Scientist: The target is a bacterial DUF4145 domain-containing protein: MLSDITDTHQRSFLQEAVDCYEIGAKRASIVLAWILTMNHLYQYIYKYKKNEFDAVLLANTDKRVKISKLTSIDDFTEIPEGKFIEFCRTAKLITNDVRKILEEKLGTRNSSAHPSGISISELKATEFIQDLIENVVLKYKI

The starting design is a 65-residue minibinder: MSEESKRLIPTFNRALAQFVKQYGYEIEDSGGDVEEQLAFAAKIIAEMTAIFLRYLARVEARARQ

Here is the predicted structure of the unmutated complex.
Amino acid sequence: MLSDITDTHQRSFLQEAVDCYEIGAKRASIVLAWILTMNHLYQYIYKYKKNEFDAVLLANTDKRVKISKLTSIDDFTEIPEGKFIEFCRTAKLITNDVRKILEEKLGTRNSSAHPSGISISELKATEFIQDLIENVVLKYKI
Amino acid sequence: MSEESKRLIPTFNRALAQFVKQYGYEIEDSGGDVEEQLAFAAKIIAEMTAIFLRYLARVEARARQ
Repeated sequence: MLSDITDTHQRSFLQEAVDCYEIGAKRASIVLAWILTMNHLYQYIYKYKKNEFDAVLLANTDKRVKISKLTSIDDFTEIPEGKFIEFCRTAKLITNDVRKILEEKLGTRNSSAHPSGISISELKATEFIQDLIENVVLKYKI
Repeated sequence: MSEESKRLIPTFNRALAQFVKQYGYEIEDSGGDVEEQLAFAAKIIAEMTAIFLRYLARVEARARQ
């Protein structure tokens, strides 16, 4: 039994998204896997790295980010995802390699959610989800 | 309904809220047709909901074992 993810429901749900893409919902599976990965990082940071992340929020000058401190885990949704990745790297909470992976996968998520986005193959969707599990979820364990 | 399903529902609700908020940022950045983008987001939400409901059904089936 795999117990690498503290929240076994999120892990099972993410694995189920992989299993369901054959119903033609490849774009939705990519979007969902991305969101669950972000929620995993939010929990990881809020539990273990909040002070480090708050320091970066306090120093931030980007007007799109309206908060200067996390008062609950829900506050992460006030940060555009590209800025969140940037802040994680600035605070050295993720390696530069993980930052590159997250930025690449965010681009794929955006293409998948855009009406004029490219077609997504079954293999690409599977690789997308597996890369996030292996390089992010399992690397930053709660 | 099983306790596992009861915990999954808030998780999915947070995922939907996050998608809606983050997609709003993408619409602002793209400069594209807002109505077309909103219609496409509705399609993605419907598909994510279908995935979640299928998973929930599997969780409930296993709980009866």

What does the site look like?

Colleague: It is mostly helical, and both binder helices lie against it. The binder's Phe19, Ile44, Met48 and Ile51 cover a nonpolar patch that includes the target's Ala28, Val31, Leu32 and Ile35. Around this, the first helix reaches the target's stretch from Thr77 to Glu81, while the second runs from the target's His114 and Pro115 loop to its Phe13 and Glu16. All the structures and binding changes here are predicted, not measured.

Scientist: Each step mutates the best binder so far, which we'll call the reference. Is Thr11Phe, in the first helix, deleterious to binding?

Colleague: No, it is predicted to be advantageous, and it enters the reference. Threonine only grazes the target's Leu36, whereas phenylalanine rests against both Leu36 and Asn39. The larger ring probably buries surface that threonine cannot reach.

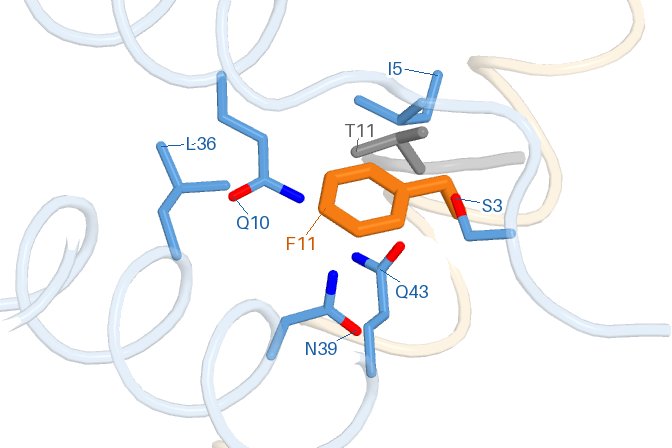
Thr11Phe, with the old side chain gray, the new one orange, and target residues including Ile5, Leu36 and Asn39 blue. Each close-up shows one of several predicted models, with close polar atoms joined by dashes; the text follows the consensus of the predictions, so the two can differ.

Scientist: True or false: the Arg7Glu variant binds less tightly than the reference.

Colleague: False; predicted binding is roughly equal, so Arg7 stays. This first-helix arginine meets the target's His9 in the starting model but has no steady partner in the reference, and glutamate only brushes His9. Such loose involvement may be why reversing the charge matters little.

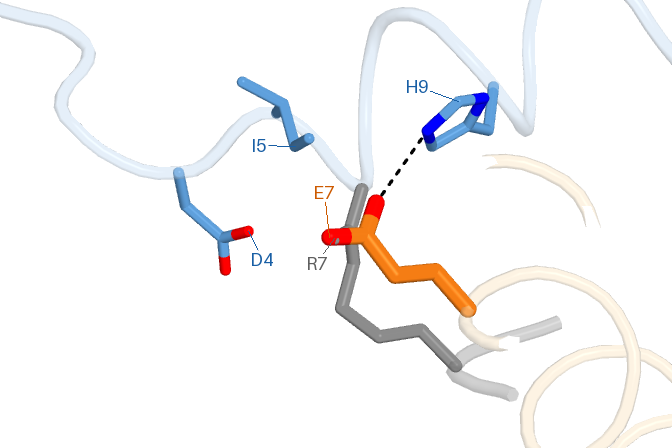
Arg7Glu beside the target's Asp4, Ile5 and His9.

Scientist: Is the effect of Phe11Arg on affinity positive, negative or null?

Colleague: Negative, by prediction. The ring's packing against the target's Leu36 and Asn39 disappears, and arginine finds no lasting replacement. A flexible, charged side chain seems poorly suited to covering leucine.

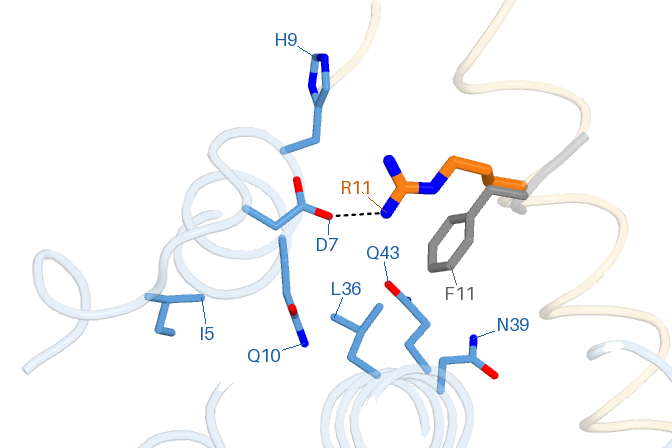
Phe11Arg with target residues including Ile5, Leu36 and Asn39.

Scientist: Is Gln37Trp, in the second helix, deleterious?

Colleague: No, it is computed to be advantageous, and it is carried forward. Glutamine touches only the target's Pro115, while tryptophan spans His114 too. Its broad face plausibly suits those two rings. Farther along, the binder's Arg54 gains a salt bridge to the target's Glu16, though some contacts elsewhere drop away, so the effect may not be purely local.

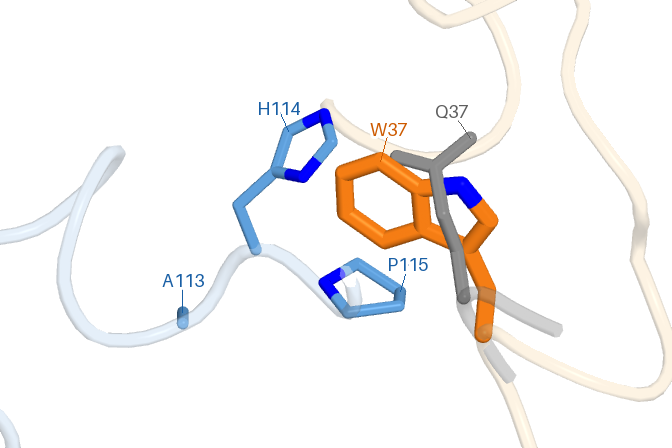
Gln37Trp beside the target's Ala113, His114 and Pro115.

Scientist: True or false: Phe52Tyr makes binding less tight.

Colleague: True, according to the prediction. Phenylalanine in the second helix lies against the target's Phe13, and tyrosine fails to hold that contact. The only addition is a hydroxyl, which may be hard to accommodate there without a hydrogen-bond partner.

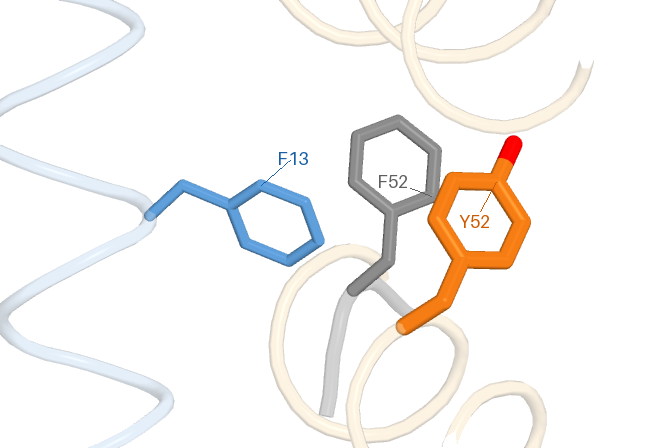
Phe52Tyr beside the target's Phe13.

Scientist: Is the effect of Tyr23Val positive, negative or null?

Colleague: The predicted effect is negative. From the first helix, tyrosine both leans on the target's Ala113 and hydrogen-bonds to its backbone. Valine, short and lacking a hydroxyl, does neither. The binder's Phe19 picks up contact with that alanine, apparently without making up the loss.

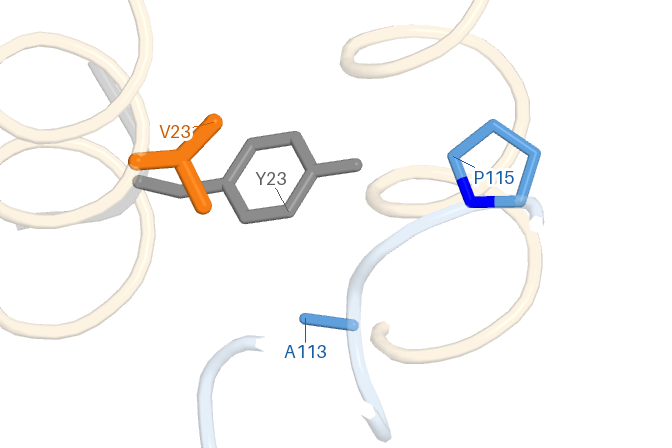
Tyr23Val with the target's Ala113 and Pro115.

Scientist: Is Glu26Pro deleterious to binding?

Colleague: Yes, it is predicted to be severely deleterious. Glutamate only skims the target's Arg109 and Asn110 in this reference, yet with proline the binder cannot be placed reliably. Proline lacks the backbone hydrogen a helix uses for bonding, so the likely cause is a disturbed first helix.

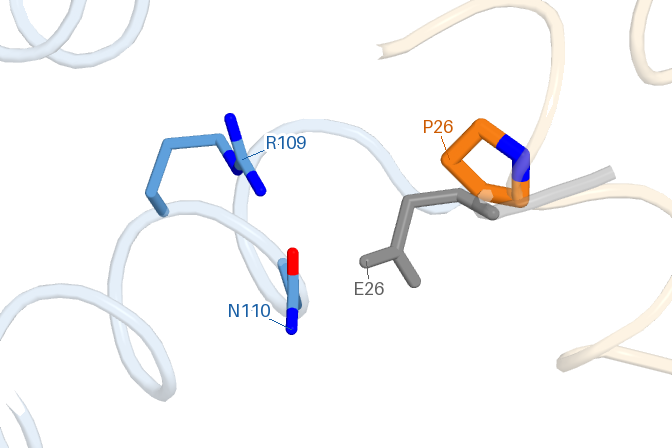
Glu26Pro near the target's Arg109 and Asn110.

Scientist: True or false: the Phe11Asp variant binds less tightly than the reference.

Colleague: True, it is expected to bind less tightly. Aspartate gives up the packing on the target's Leu36 and forms nothing stable instead. With both charges faring worse than phenylalanine, this position appears to call for nonpolar bulk.

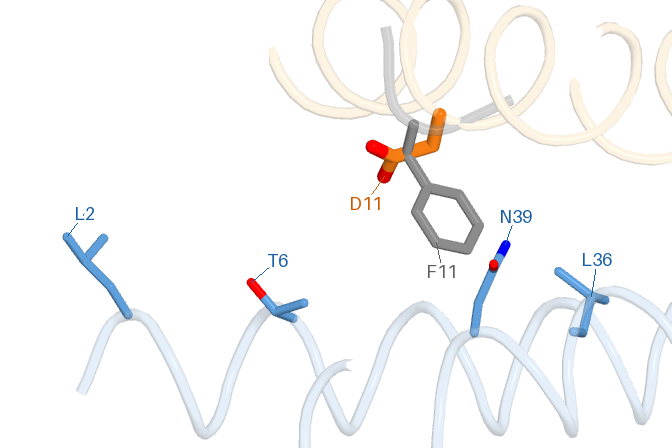
Phe11Asp with the target's Leu2, Thr6, Leu36 and Asn39.

Scientist: Is Trp37Phe positive, negative or null for affinity?

Colleague: Strongly negative in the prediction. Tryptophan covers the target's His114 and Pro115, but the phenylalanine variant has no trustworthy bound arrangement, so its contacts cannot explain the drop. Being aromatic is apparently not enough here.

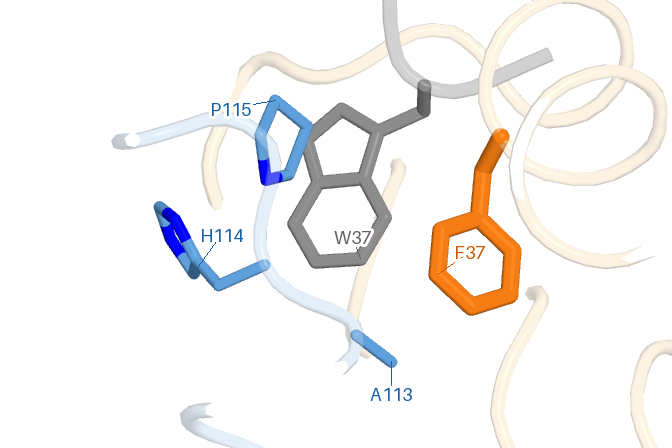
Trp37Phe, with the variant laid onto the earlier design's pose, beside the target's Ala113, His114 and Pro115.

Scientist: Is Asp29Leu deleterious?

Colleague: Yes, predicted binding is far worse. Aspartate, late in the first helix, forms a salt bridge with the target's Arg64, which leucine hardly reaches. The binder also shifts, and its Arg54 loses contact with the target's Glu16 and Cys20. The charge pair at position 29 may help hold the whole binder in register.

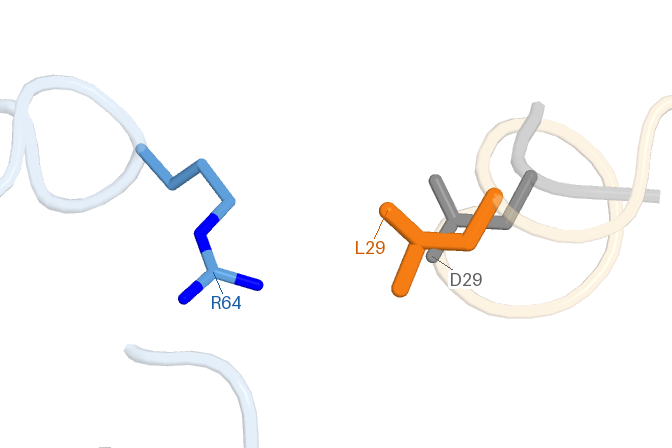
Asp29Leu near the target's Arg64, with the old binder laid onto the new pose.

Scientist: True or false: Phe19Val loosens binding.

Colleague: True, and by a large predicted margin. Both side chains reach from the first helix to the target's Val31 and Ile35, so the partners alone don't explain it. Valine probably fills the space less completely, and the binder's Met48 also loses touch with the target's Leu32.

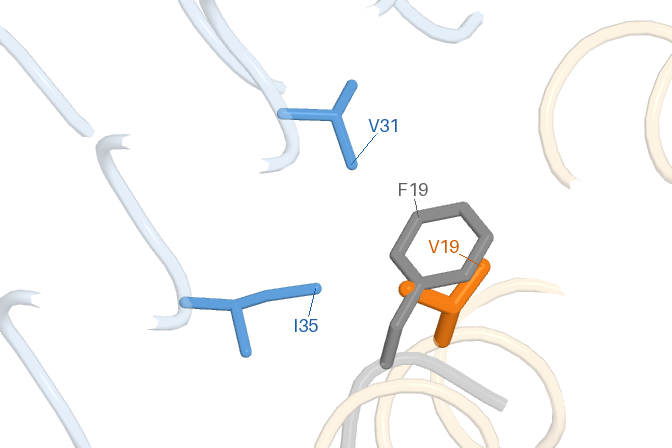
Phe19Val beside the target's Val31 and Ile35.

Scientist: Is the effect of Gln18Phe positive, negative or null?

Colleague: Negative, as modelled. Either residue at this first-helix position sits against the target's Tyr42 and Thr77, leaving no clear cause in the contacts. Glutamine hydrogen-bonds to the target in some other models, including the starting one, so its amide may be useful.

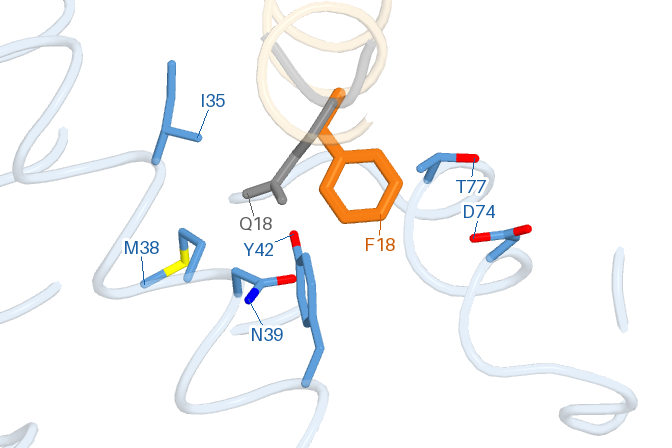
Gln18Phe among target residues including Asn39, Tyr42 and Thr77.

Scientist: Is Ile44Leu, in the second helix, deleterious?

Colleague: No, it is predicted to be neutral, and isoleucine stays. Leucine keeps contact with the target's Ala113 and trades its Val31 for Arg27 and Ala28. These equally sized nonpolar side chains seem to offer comparable packing.

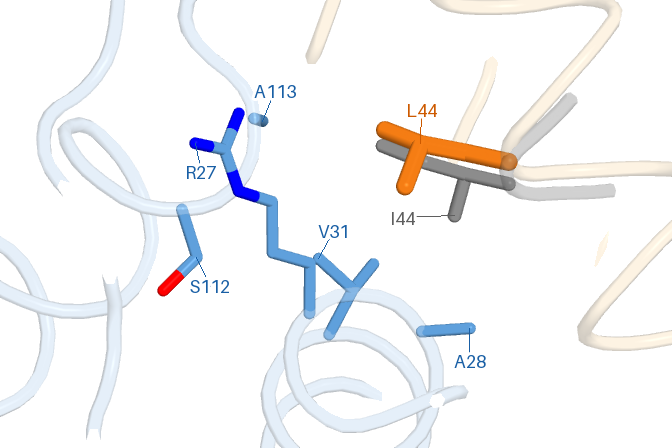
Ile44Leu with target residues including Arg27, Ala28, Val31 and Ala113.

Scientist: True or false: the Ala15Leu variant binds less tightly than the reference.

Colleague: False; it is predicted to bind more tightly and becomes the reference. Alanine scarcely reaches the target's Ile35, while leucine nestles against Ile35, Leu36 and Asn39. Lying between the binder's Phe11 and Phe19 on one face of the first helix, it probably fills a gap in a nonpolar ridge.

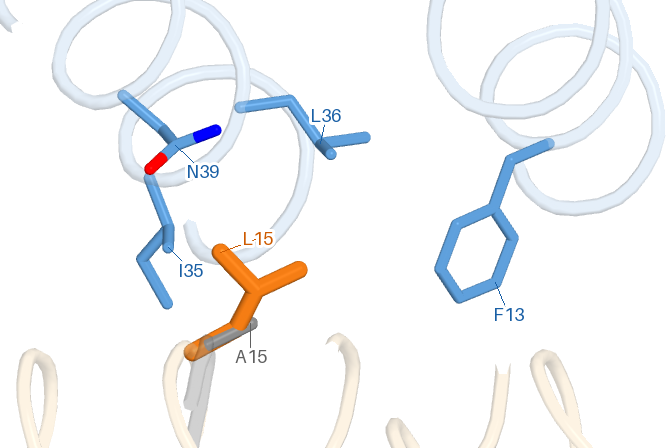
Ala15Leu with the target's Phe13, Ile35, Leu36 and Asn39.

Scientist: Is the effect of Tyr25Thr positive, negative or null?

Colleague: The computed effect is negative. This first-helix tyrosine lies on the target's Pro80 and hydrogen-bonds to the backbone of its Glu78. Threonine keeps neither interaction. It has a hydroxyl too, but presumably on too short a side chain.

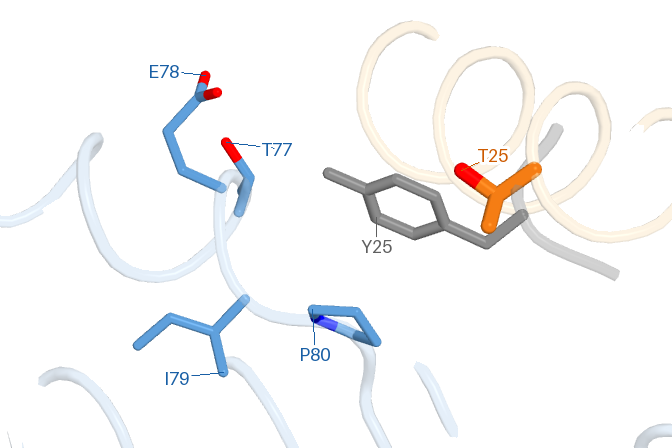
Tyr25Thr beside the target's Thr77, Glu78, Ile79 and Pro80.

Scientist: Is Tyr25Gln deleterious?

Colleague: Yes, deleterious in the prediction. Glutamine is longer than threonine and can hydrogen-bond, yet it also loses hold of the target's Glu78 and Pro80. Together, the two steps suggest that this spot suits a ring against the proline with a polar tip reaching the backbone.

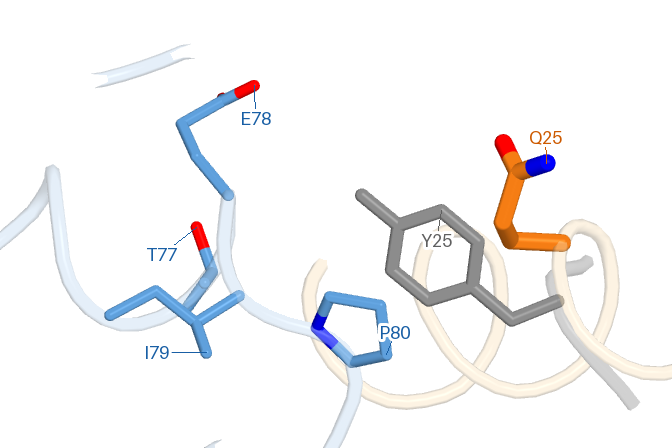
Tyr25Gln beside the target's Thr77, Glu78, Ile79 and Pro80.

Scientist: True or false: Glu26Asp makes binding less tight.

Colleague: False; modelled binding is tighter, and the mutation joins the reference. Glutamate, which by now touches and hydrogen-bonds to the target's Asn110, gives way to an aspartate that forms a salt bridge with the target's Arg109 and both packs against and hydrogen-bonds to its His114. The charge is unchanged, so shortening the side chain by one carbon seems to position it better.

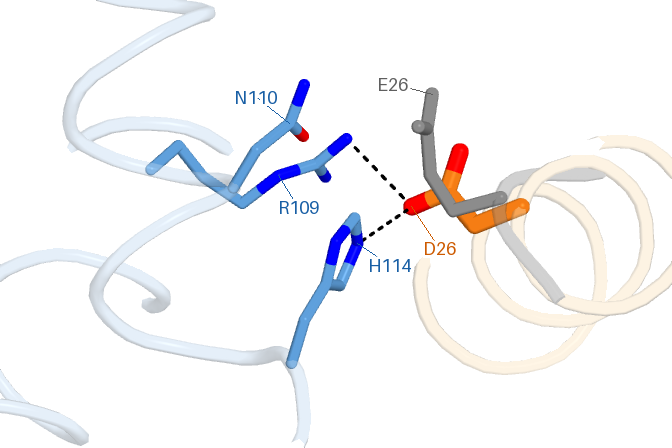
Glu26Asp with the target's Arg109, Asn110 and His114.

Scientist: Is Tyr55Trp positive, negative or null for affinity?

Colleague: About null by prediction, so tyrosine stays in the second helix. Both rings lie against the target's Ser12, Phe13 and Glu16. Tryptophan adds packing on the target's His9, while the hydrogen bond moves from His9 to Ser12. With some packing lost elsewhere, the changes appear to balance.

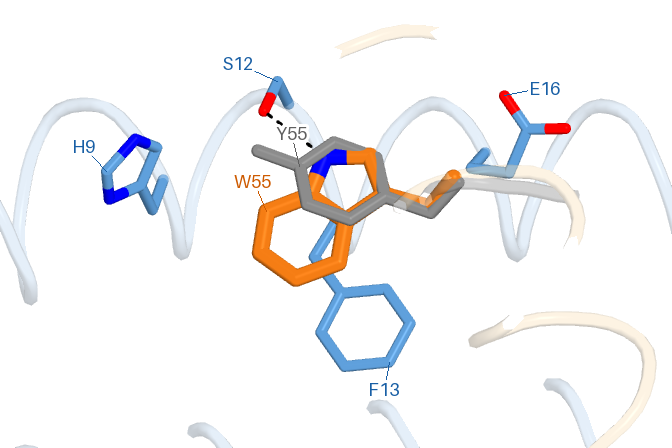
Tyr55Trp with the target's His9, Ser12, Phe13 and Glu16.

Scientist: Which design ranks best overall?

Colleague: The one carrying Thr11Phe+Ala15Leu+Glu26Asp+Gln37Trp. It is predicted to bind far better than the start, and its interface is modelled with confidence.

Its sequence is: MSEESKRLIPFFNRLLAQFVKQYGYDIEDSGGDVEEWLAFAAKIIAEMTAIFLRYLARVEARARQ

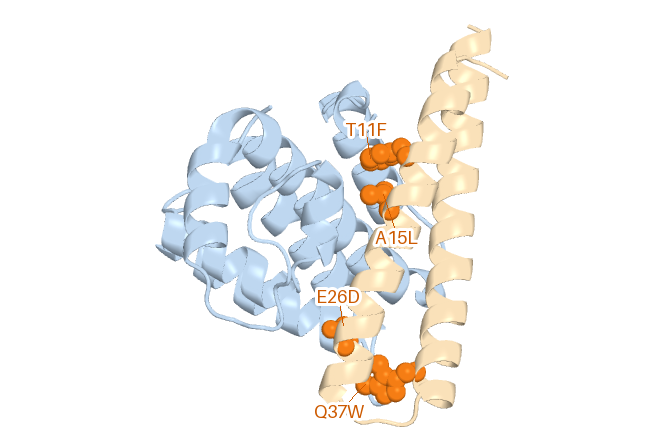
The whole final complex, with the target pale blue, the binder pale orange, and side chains that differ from the start as orange spheres.

Scientist: So what does this target want from a binder?

Colleague: The predictions favor a ridge of large nonpolar side chains, the binder's Phe11, Leu15 and Phe19, over the target's Val31, Ile35 and Leu36. On the second helix, they favor Trp37 against the target's His114 and Pro115, and Phe52 against its Phe13. The binder's Met48 and Ile51 also cover the central patch, though no step tests them.

Around that patch, they favor well-placed polar groups. The binder's Tyr23 and Tyr25 each combine ring packing with hydrogen bonding to the target's backbone, while its Asp26 and Asp29 pair with the target's Arg109 and Arg64. There is some freedom elsewhere in the binder, with arginine or glutamate at 7, isoleucine or leucine at 44, and tyrosine or tryptophan at 55.

They argue against a charge at 11, phenylalanine at 18, a hydroxyl on the ring at 52, and smaller, nonaromatic replacements at 23 and 25. The heaviest predicted penalties come from shrinking Phe19 to valine or Trp37 to phenylalanine, putting proline at 26, and replacing Asp29 with leucine.